The target was a bacterial anti-sigma factor antagonist, a type of protein that helps regulate transcription by binding an anti-sigma factor. The site lay across neighbouring helices and their adjoining loops, and the binder was a 71-residue, three-helix minibinder.

Target sequence: MSTQPKRRGLEVEDHGEITVVNFIDKKILDEQSIQKIGEDLFSLVDELGRKKILINFSNVEYLSSAALGKFITLNKKVNASGGKLVMCNINDDIFEVFEITKLNKLFNILKDEQTGLQAF

Starting binder: SNSKEISEEKKKLKSIIDRVSSLTDKLLENRESKDSNEALEEKIEKALIKALDELDEFFDVKEIIEILKSE

Computed backbone of the complex, before any changes:
């Protein structure tokens, strides 16, 4: 059972020490949604001190390139705190954008949630 | 013509993508460097995020994939 209330755009659950983040919306495209998602993600580190974060993209069908900037900032925050950020369940179209931008080399991307949970 | 406009959009997309991927490479290289520099890393990250914002300003994900698949 999640230890955090449901947030707009994100659903957060605890799996032991690992914080699992799911996206409620299938499309993460508009600036206002991206800013709010970024704020909620950063608060996991800055306010809640979470060090092991798994982001599950299973519900995400479309992701804007601007949202990738938020994940870059999050990755820096998590690493600076001594934690680890893992991503999983990125669909093929979105993964192609990670490859084109070479961001797949910056992030720890794994196939599914089970594999992702095992990477901590 | 419509053909010229499409060619200019593809050229613009490729230019932005090339800049994004180059900045990502520089970020990875800085992290691997023994003499890595936090101020330089921050400069590279800011430029990368700005380039990603520019990419999003002109092209959505579906357009990026469609344009790149056209060749």
């Amino acid at each position: 059972m999640s230890t955090q209330p449901k947030r707009r755009g994100l659903e957060v659950e605890d799996h032991g020490e690992i914080t699992v983040v799911n996206f409620i919306d299938k499309k993460i495209l508009d600036e206002q949604s991206i800013q709010k998602i970024g704020e909620d993600l950063f608060s996991l580190v800055d306010e809640l001190g979470r060090k092991k974060i798994l982001i599950n993209f299973s519900n995400v069908e479309y992701l804007s390139s601007a949202a990738l900037g938020k994940f870059i900032t999050l990755n820096k925050k998590v690493n600076a705190s001594g934690g680890k950020l893992v991503m999983c369940n990125i669909n093929d179209d979105i993964f192609e954008v990670f490859e084109i931008t070479k961001l797949n080399k910056l992030f720890n991307i794994l196939k599914d949630e089970q594999t992702g949970l095992q990477a901590f | 013509s419509n053909s010229k406009e499409i060619s200019e959009e593809k050229k613009k997309l490729k230019s932005i993508i090339d800049r994004v991927s180059s900045l990502t490479d520089k970020l990875l290289e800085n992290r691997e460097s023994k003499d890595s520099n936090e101020a330089l890393e921050e400069k590279i990250e800011k430029a990368l995020i700005k380039a990603l914002d520019e990419l999003d300003e002109f092209f959505d994900v579906k357009e990026i994939i469609e344009i790149l698949k056209s060749e």

The binder's first helix lay along target residues Ile100 to Leu106, its second followed the target helix from Ser65 to Lys76, and its third reached the target's Asp93 to Ile100. Every structure and every change in binding described here was predicted, not measured. A script chose two binder mutations per round and applied them to the parent, the best design up to then.

## Round 1: positions 17 and 27

Ile17→Met and Leu27→Val altered residues that rested on the target's Ile100 and Leu106, respectively. Computed binding went down sharply. Met17 kept Ile100 and reached target Thr101, but Val27 only grazed Leu106. The shorter valine may have left a hydrophobic gap, although the methionine could share the blame.

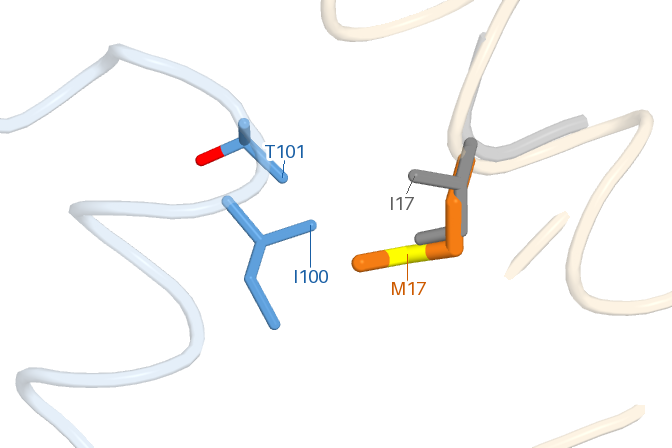
Ile17→Met beside target Ile100 and Thr101, with the old side chain gray, the new one orange and target residues blue. Dashes in these pictures mark polar contacts in a single prediction; only those that persist from model to model count as bonds in the text.

## Round 2: positions 24 and 55

Thr24→Ser was paired with Leu55→Ala. The threonine had hydrogen-bonded to the backbone of target Thr101 and touched Lys102 and Leu103, while the leucine lay against target Ser65. The result was a steep drop in computed binding. Ser24 kept the hydrogen bond but lost Leu103, and Ala55 hardly reached Ser65, suggesting that the bond alone could not make up for thinner packing.

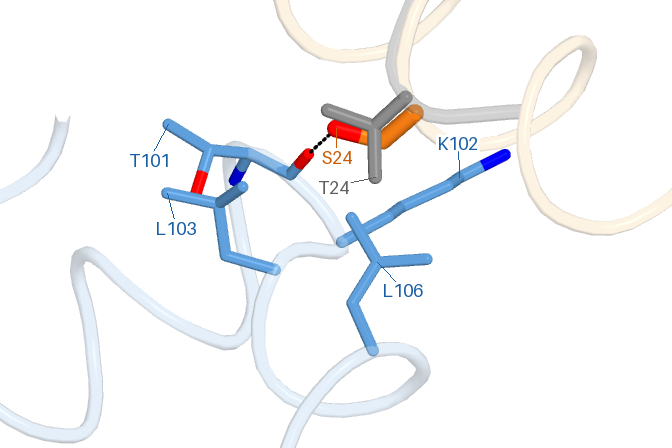
Thr24→Ser with target Thr101, Lys102, Leu103 and Leu106.

## Round 3: positions 49 and 69

Ile49→Glu replaced a side chain covering the target's Gly69, and Lys69→Trp replaced a binder lysine that brushed target Glu96. Computed binding went down, even though Glu49 added a hydrogen bond to target Thr73 and Trp69 made one to Glu96. Putting a carboxylate over a glycine surface may have cost more in lost hydration than these bonds returned.

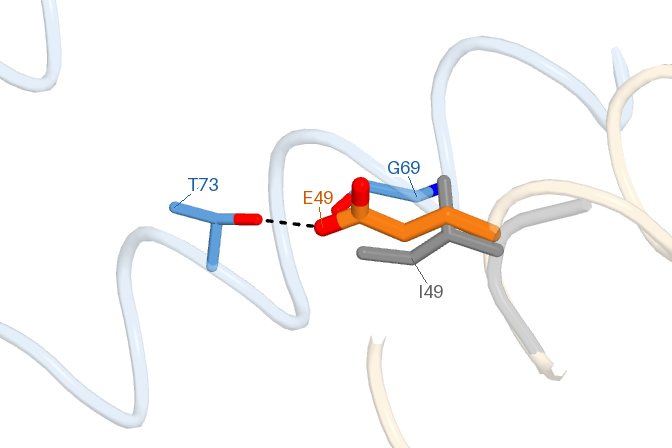
Ile49→Glu with target Gly69 and Thr73.

## Round 4: positions 42 and 48

Next came Glu42→Met, at the fringe of target Lys76, and Leu48→Trp, where the leucine met target Ile72. Computed binding fell a long way. Met42 stayed peripheral, while Trp48 spread over target Ile72, Leu103 and Leu106. Farther along the helix, binder Ile49 and Asp56 lost contacts, so the large ring may have wedged the helix away from the target.

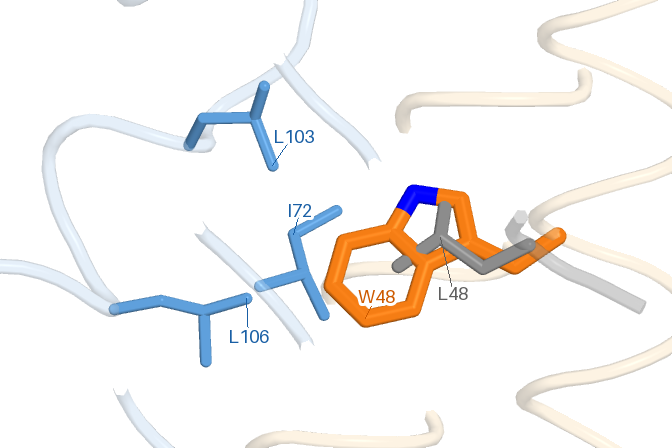
Leu48→Trp with target Ile72, Leu103 and Leu106.

## Round 5: positions 24 and 55

Thr24→Val and Leu55→Tyr changed the threonine bonded to target Thr101 and the leucine beside target Ser65. This pair sent computed binding down. Val24 touched target Lys102 and Leu106 but had no hydroxyl for the bond, and Tyr55 scarcely met Ser65. Either loss could have mattered, and neither a smaller nor a larger residue had reproduced the leucine's contact.

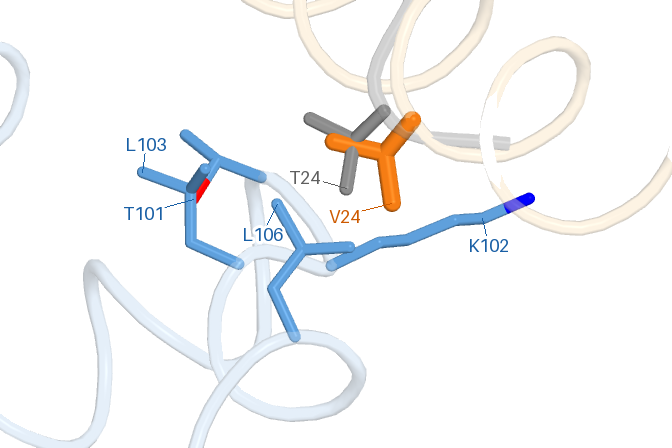
Thr24→Val with target Thr101, Lys102, Leu103 and Leu106.

## Round 6: positions 45 and 61

Glu45→Ile removed a salt bridge to target Lys76, and Val61→Leu enlarged a residue touching target Val97. Computed binding went up, and this design became the parent. Ile45 lay against target Ile72 and Lys76, while Leu61 reached target Asp93 and Ile94 as well as Val97. Binder Glu41 took over the salt bridge, and binder Arg31 gained a hydrogen bond to target Asn75. Broader hydrophobic coverage with the charge pairing preserved probably helped, though the two mutations could not be credited separately.

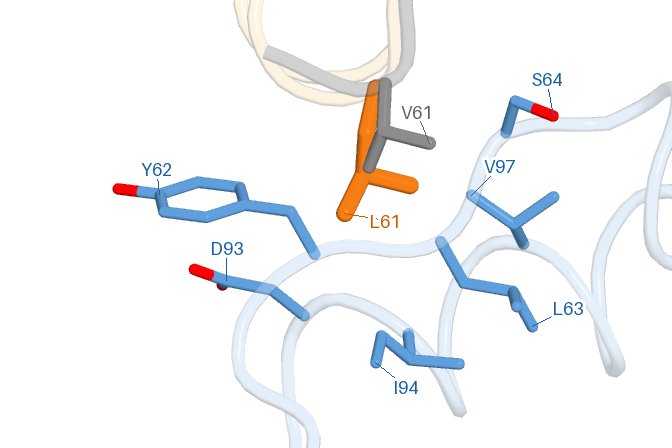
Val61→Leu with target Tyr62, Leu63, Ser64, Asp93, Ile94 and Val97.

## Round 7: positions 14 and 65

Lys14→Arg affected a residue with no lasting target contact, and Ile65→Leu one that touched target Asp93. Computed binding held about level, so the parent stayed. Arg14 remained off the interface. Leu65 added target Glu96 and Val97, but binder Leu68 lost target Ile100, perhaps an even trade.

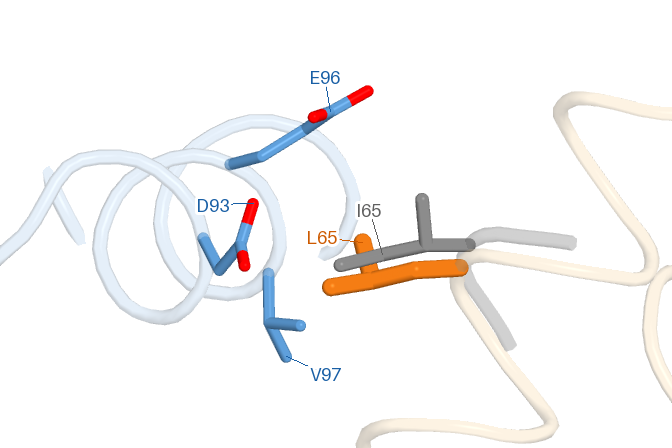
Ile65→Leu with target Asp93, Glu96 and Val97.

## Round 8: positions 17 and 62

Ile17→Gly removed the side chain resting on target Ile100, while Lys62→Met replaced a binder lysine that skimmed the target's Tyr62. Computed binding declined. Met62 and binder Leu61 both settled against that tyrosine, but Gly17 all but lost Ile100. Glycine offers little packing surface and tends to destabilize helices, which made it the likelier culprit.

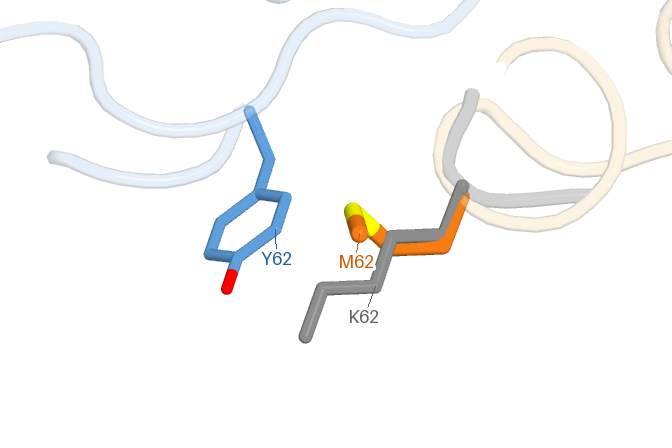
Lys62→Met with target Tyr62.

## Round 9: positions 9 and 56

Glu9→Met lay away from the interface. Asp56→Ala changed a residue that touched target Ser65 and Ala66 and hydrogen-bonded to Ser65 through its own backbone. Computed binding rose, and both mutations were carried forward in a new parent.

Met9 made no persistent contact, while Ala56 kept the backbone bond and Ala66. Nearby, binder Asp60 met target Leu29, and binder Leu61 gave up target Ile94 but gained packing and a backbone-to-backbone hydrogen bond with target Leu63. A small, uncharged residue at 56 plausibly let this region settle closer, although an indirect effect of Met9 could not be excluded.

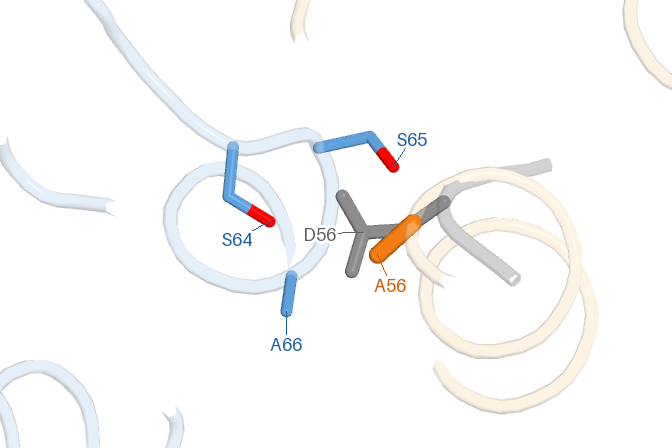
Asp56→Ala with target Ser64, Ser65 and Ala66.

## Round 10: positions 25 and 65

Asp25→Glu lengthened the salt-bridge partner of target Lys102, and Ile65→Leu altered a residue that now lay on target Glu96 and Val97. There was no appreciable change in computed binding, and neither was kept. Glu25 touched Lys102 without the salt bridge, and Leu65 exchanged Val97 for target Asp93. That bridge appeared dispensable, at least in this pairing.

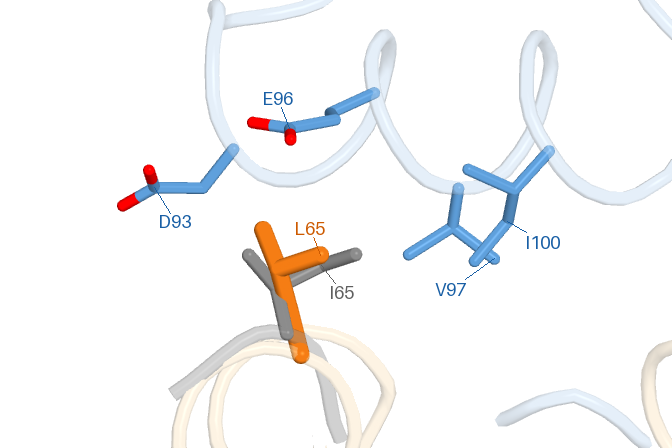
Ile65→Leu with target Asp93, Glu96, Val97 and Ile100.

## Round 11: positions 24 and 28

Thr24→Ile replaced the hydrogen-bond partner of target Thr101, and Leu28→Val shortened a residue spanning target Lys105 and Leu106. Together they brought computed binding down. Ile24 still touched target Lys102 and Leu103 but could not form the bond, while Val28 lost Leu106 and only brushed Lys105. The first helix had probably lost both a polar anchor and some hydrophobic reach.

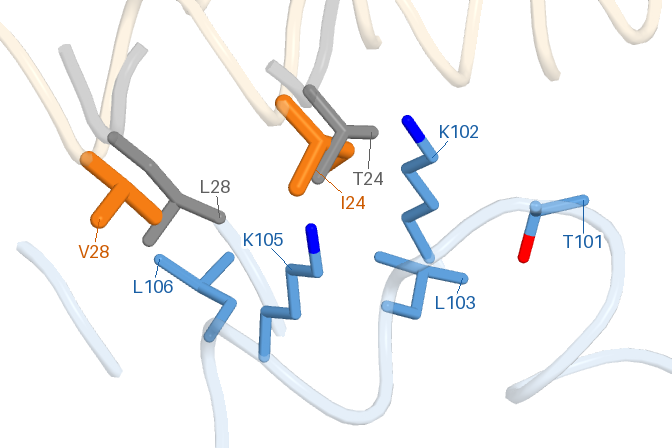
Thr24→Ile and Leu28→Val with target Thr101, Lys102, Leu103, Lys105 and Leu106.

## Round 12: positions 17 and 25

Ile17→Tyr and Asp25→Tyr put rings in place of an isoleucine on target Ile100 and Thr101 and an aspartate paired with target Lys102. Computed binding dropped heavily. Tyr17 held only Ile100, and Tyr25 lay along target Lys102 and Lys105 without a charge to offer. The distant contact with target Leu29 and backbone bond to target Leu63 also vanished, so the added bulk may have shifted the whole binder.

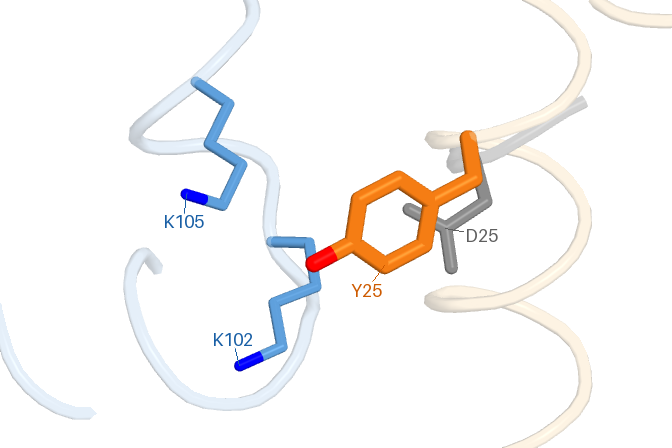
Asp25→Tyr with target Lys102 and Lys105.

## Round 13: positions 17 and 24

Ile17→Val and Thr24→Val changed two residues that engaged target Thr101, the first by packing and the second by a hydrogen bond. Down went computed binding. Val17 touched only target Ile100, and Val24 lost the bond while contacting target Lys102, Leu103 and Leu106. Binder Ser21 also left Thr101, so a loosened hold on that residue was a reasonable explanation.

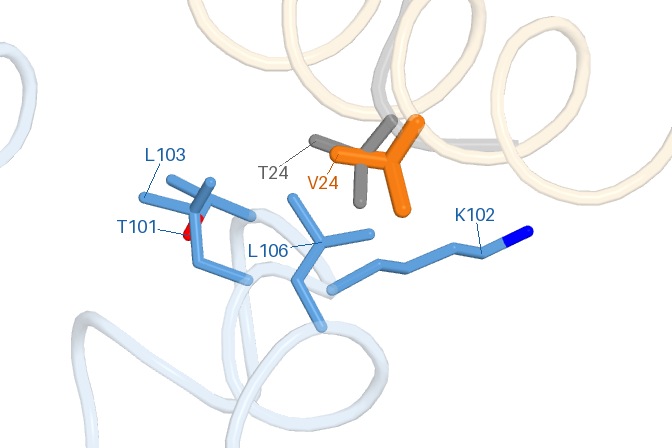
Thr24→Val with target Thr101, Lys102, Leu103 and Leu106.

## Round 14: positions 53 and 65

Asp53→Lys reversed a charge at the edge of target Ala66, and Ile65→Ser shrank the side chain on target Glu96 and Val97. Computed binding was essentially unchanged, and the parent was retained. Both new residues made only glancing contacts. Binder Ile64 picked up Val97 and binder Leu61 regained target Ile94, so neighbours may have compensated for the smaller serine.

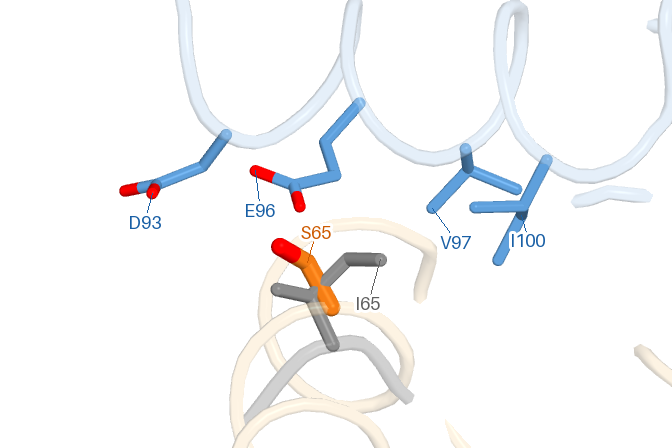
Ile65→Ser with target Asp93, Glu96, Val97 and Ile100.

## Round 15: positions 21 and 62

Ser21→Glu and Lys62→Ala replaced residues touching target Thr101 and Asp93, respectively. Computed binding went down. Glu21 left Thr101 for a salt bridge with target Lys102, Ala62 fell out of contact, and binder Leu61 lost its backbone bond to target Leu63. An exposed salt bridge was apparently poor compensation for those losses.

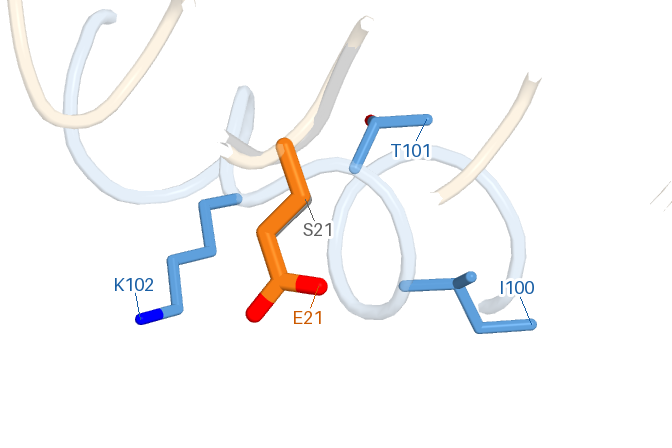
Ser21→Glu with target Ile100, Thr101 and Lys102.

## Round 16: positions 41 and 49

Glu41→Lys reversed a charge paired with target Lys76, and Ile49→Val trimmed the residue over target Gly69. The pair lowered computed binding. Val49 still covered Gly69, but Lys41 made no stable contact, and binder Glu38 lost its own salt bridge to Lys76. The loss of charge pairing was the more evident explanation, though the trimming may have contributed.

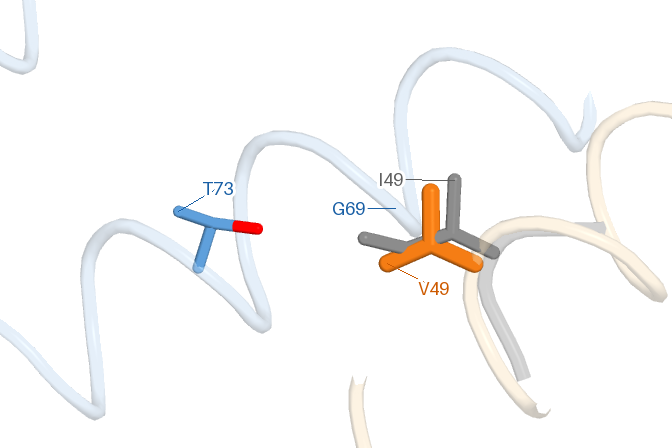
Ile49→Val with target Gly69 and Thr73.

## Round 17: positions 27 and 61

Leu27→Val shortened the residue on target Leu106. Leu61→Glu put a charge where the leucine had nestled among target Leu63, Ser64, Ser65, Leu68 and Val97. Computed binding decreased. Val27 again hardly reached Leu106, and Glu61 hydrogen-bonded to the backbone of target Leu63 and Ile94 but packed only against Ile94. Both changes sacrificed hydrophobic contact, which the new bonds seemingly did not repay.

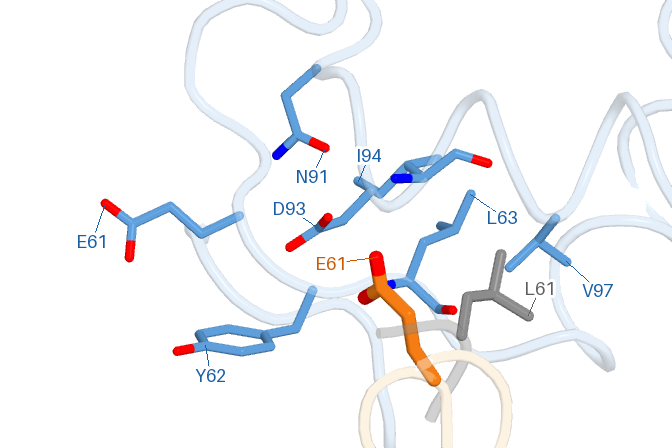
Leu61→Glu with the target's Glu61, Tyr62, Leu63, Asn91, Asp93, Ile94 and Val97.

## Round 18: positions 38 and 56

Glu38→Asp shortened a salt-bridge partner of target Lys76, and Ala56→Asp restored the original residue where alanine had met target Ser65 and Ala66. Computed binding moved down. Asp38 kept its bridge and Asp56 kept the backbone bond to Ser65, but the contact with target Leu29 and backbone bond to target Leu63 disappeared. This mirrored round 9 with Met9 still present, supporting a preference for alanine at 56 without isolating it.

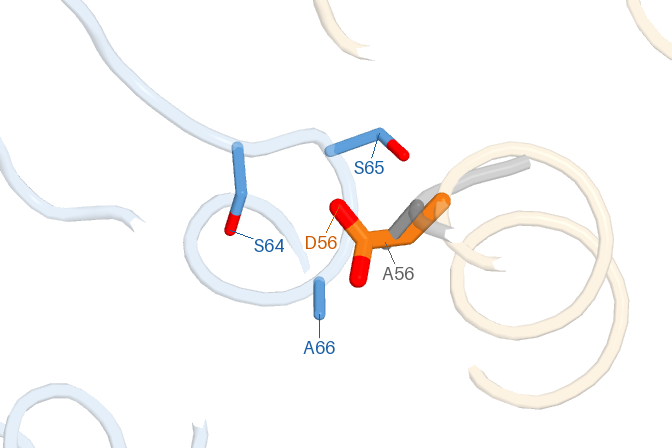
Ala56→Asp with target Ser64, Ser65 and Ala66.

## Round 19: positions 48 and 60

Leu48→Tyr enlarged the residue on target Ile72, and Asp60→Leu changed a loop residue touching target Leu29. Computed binding went down by a wide margin. Leu60 kept its contact, while Tyr48 reached target Leu103 and binder Thr24 lost it. As with tryptophan, a ring at 48 may have crowded its neighbours, though the loop mutation could also have hurt.

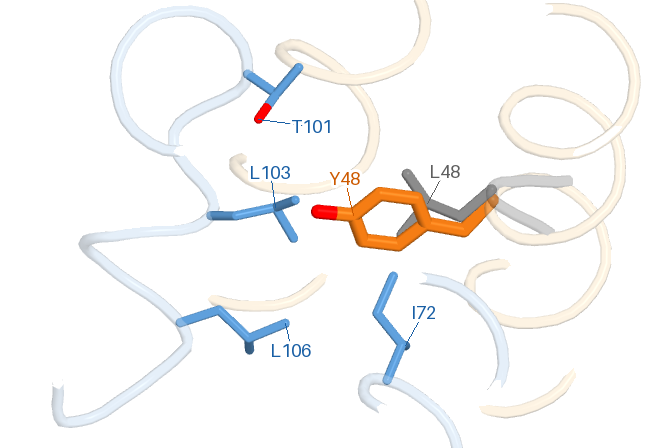
Leu48→Tyr with target Ile72, Thr101, Leu103 and Leu106.

## The resulting design

The best design was the parent from round 9, carrying Glu9→Met, Glu45→Ile, Asp56→Ala and Val61→Leu. Its computed binding was above that of the start, and its interface was predicted with confidence.

Final binder: SNSKEISEMKKKLKSIIDRVSSLTDKLLENRESKDSNEALEEKIIKALIKALDELAEFFDLKEIIEILKSE

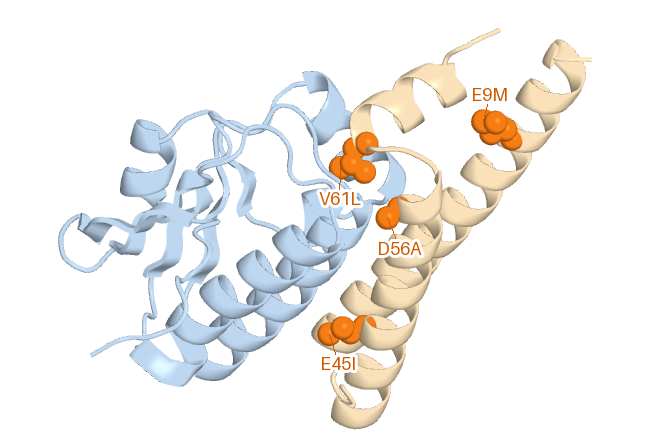
The final complex, with the target pale blue, the binder pale orange and the side chains that differ from the start as orange spheres.

## What the predictions favored

Mutations came in pairs, so preferences at single positions remained inferences. On the binder's first helix, the predictions favored isoleucine at 17 against target Ile100 and Thr101, and leucines at 27 and 28 long enough to reach target Leu106. Threonine suited 24, offering both a hydroxyl for the Thr101 backbone and a methyl for packing near target Leu103.

On the second helix, they favored aliphatic residues: Ile45 and Leu48 against target Ile72, Ile49 over target Gly69, Leu55 beside target Ser65 and a small Ala56 at target Ala66. Acidic residues at 38 and 41 complemented target Lys76. On the third helix, Leu61 filled the hydrophobic patch formed by target Leu63, Leu68 and Val97, whereas binder position 65 appeared tolerant.

The predictions argued against aromatic rings at 17, 25, 48 and 55, shortened hydrophobic anchors, negative charge at 21, 49, 56 or 61, and positive charge facing target Lys76. Overall they favored snug aliphatic packing and backbone hydrogen bonds, with salt bridges at the rim.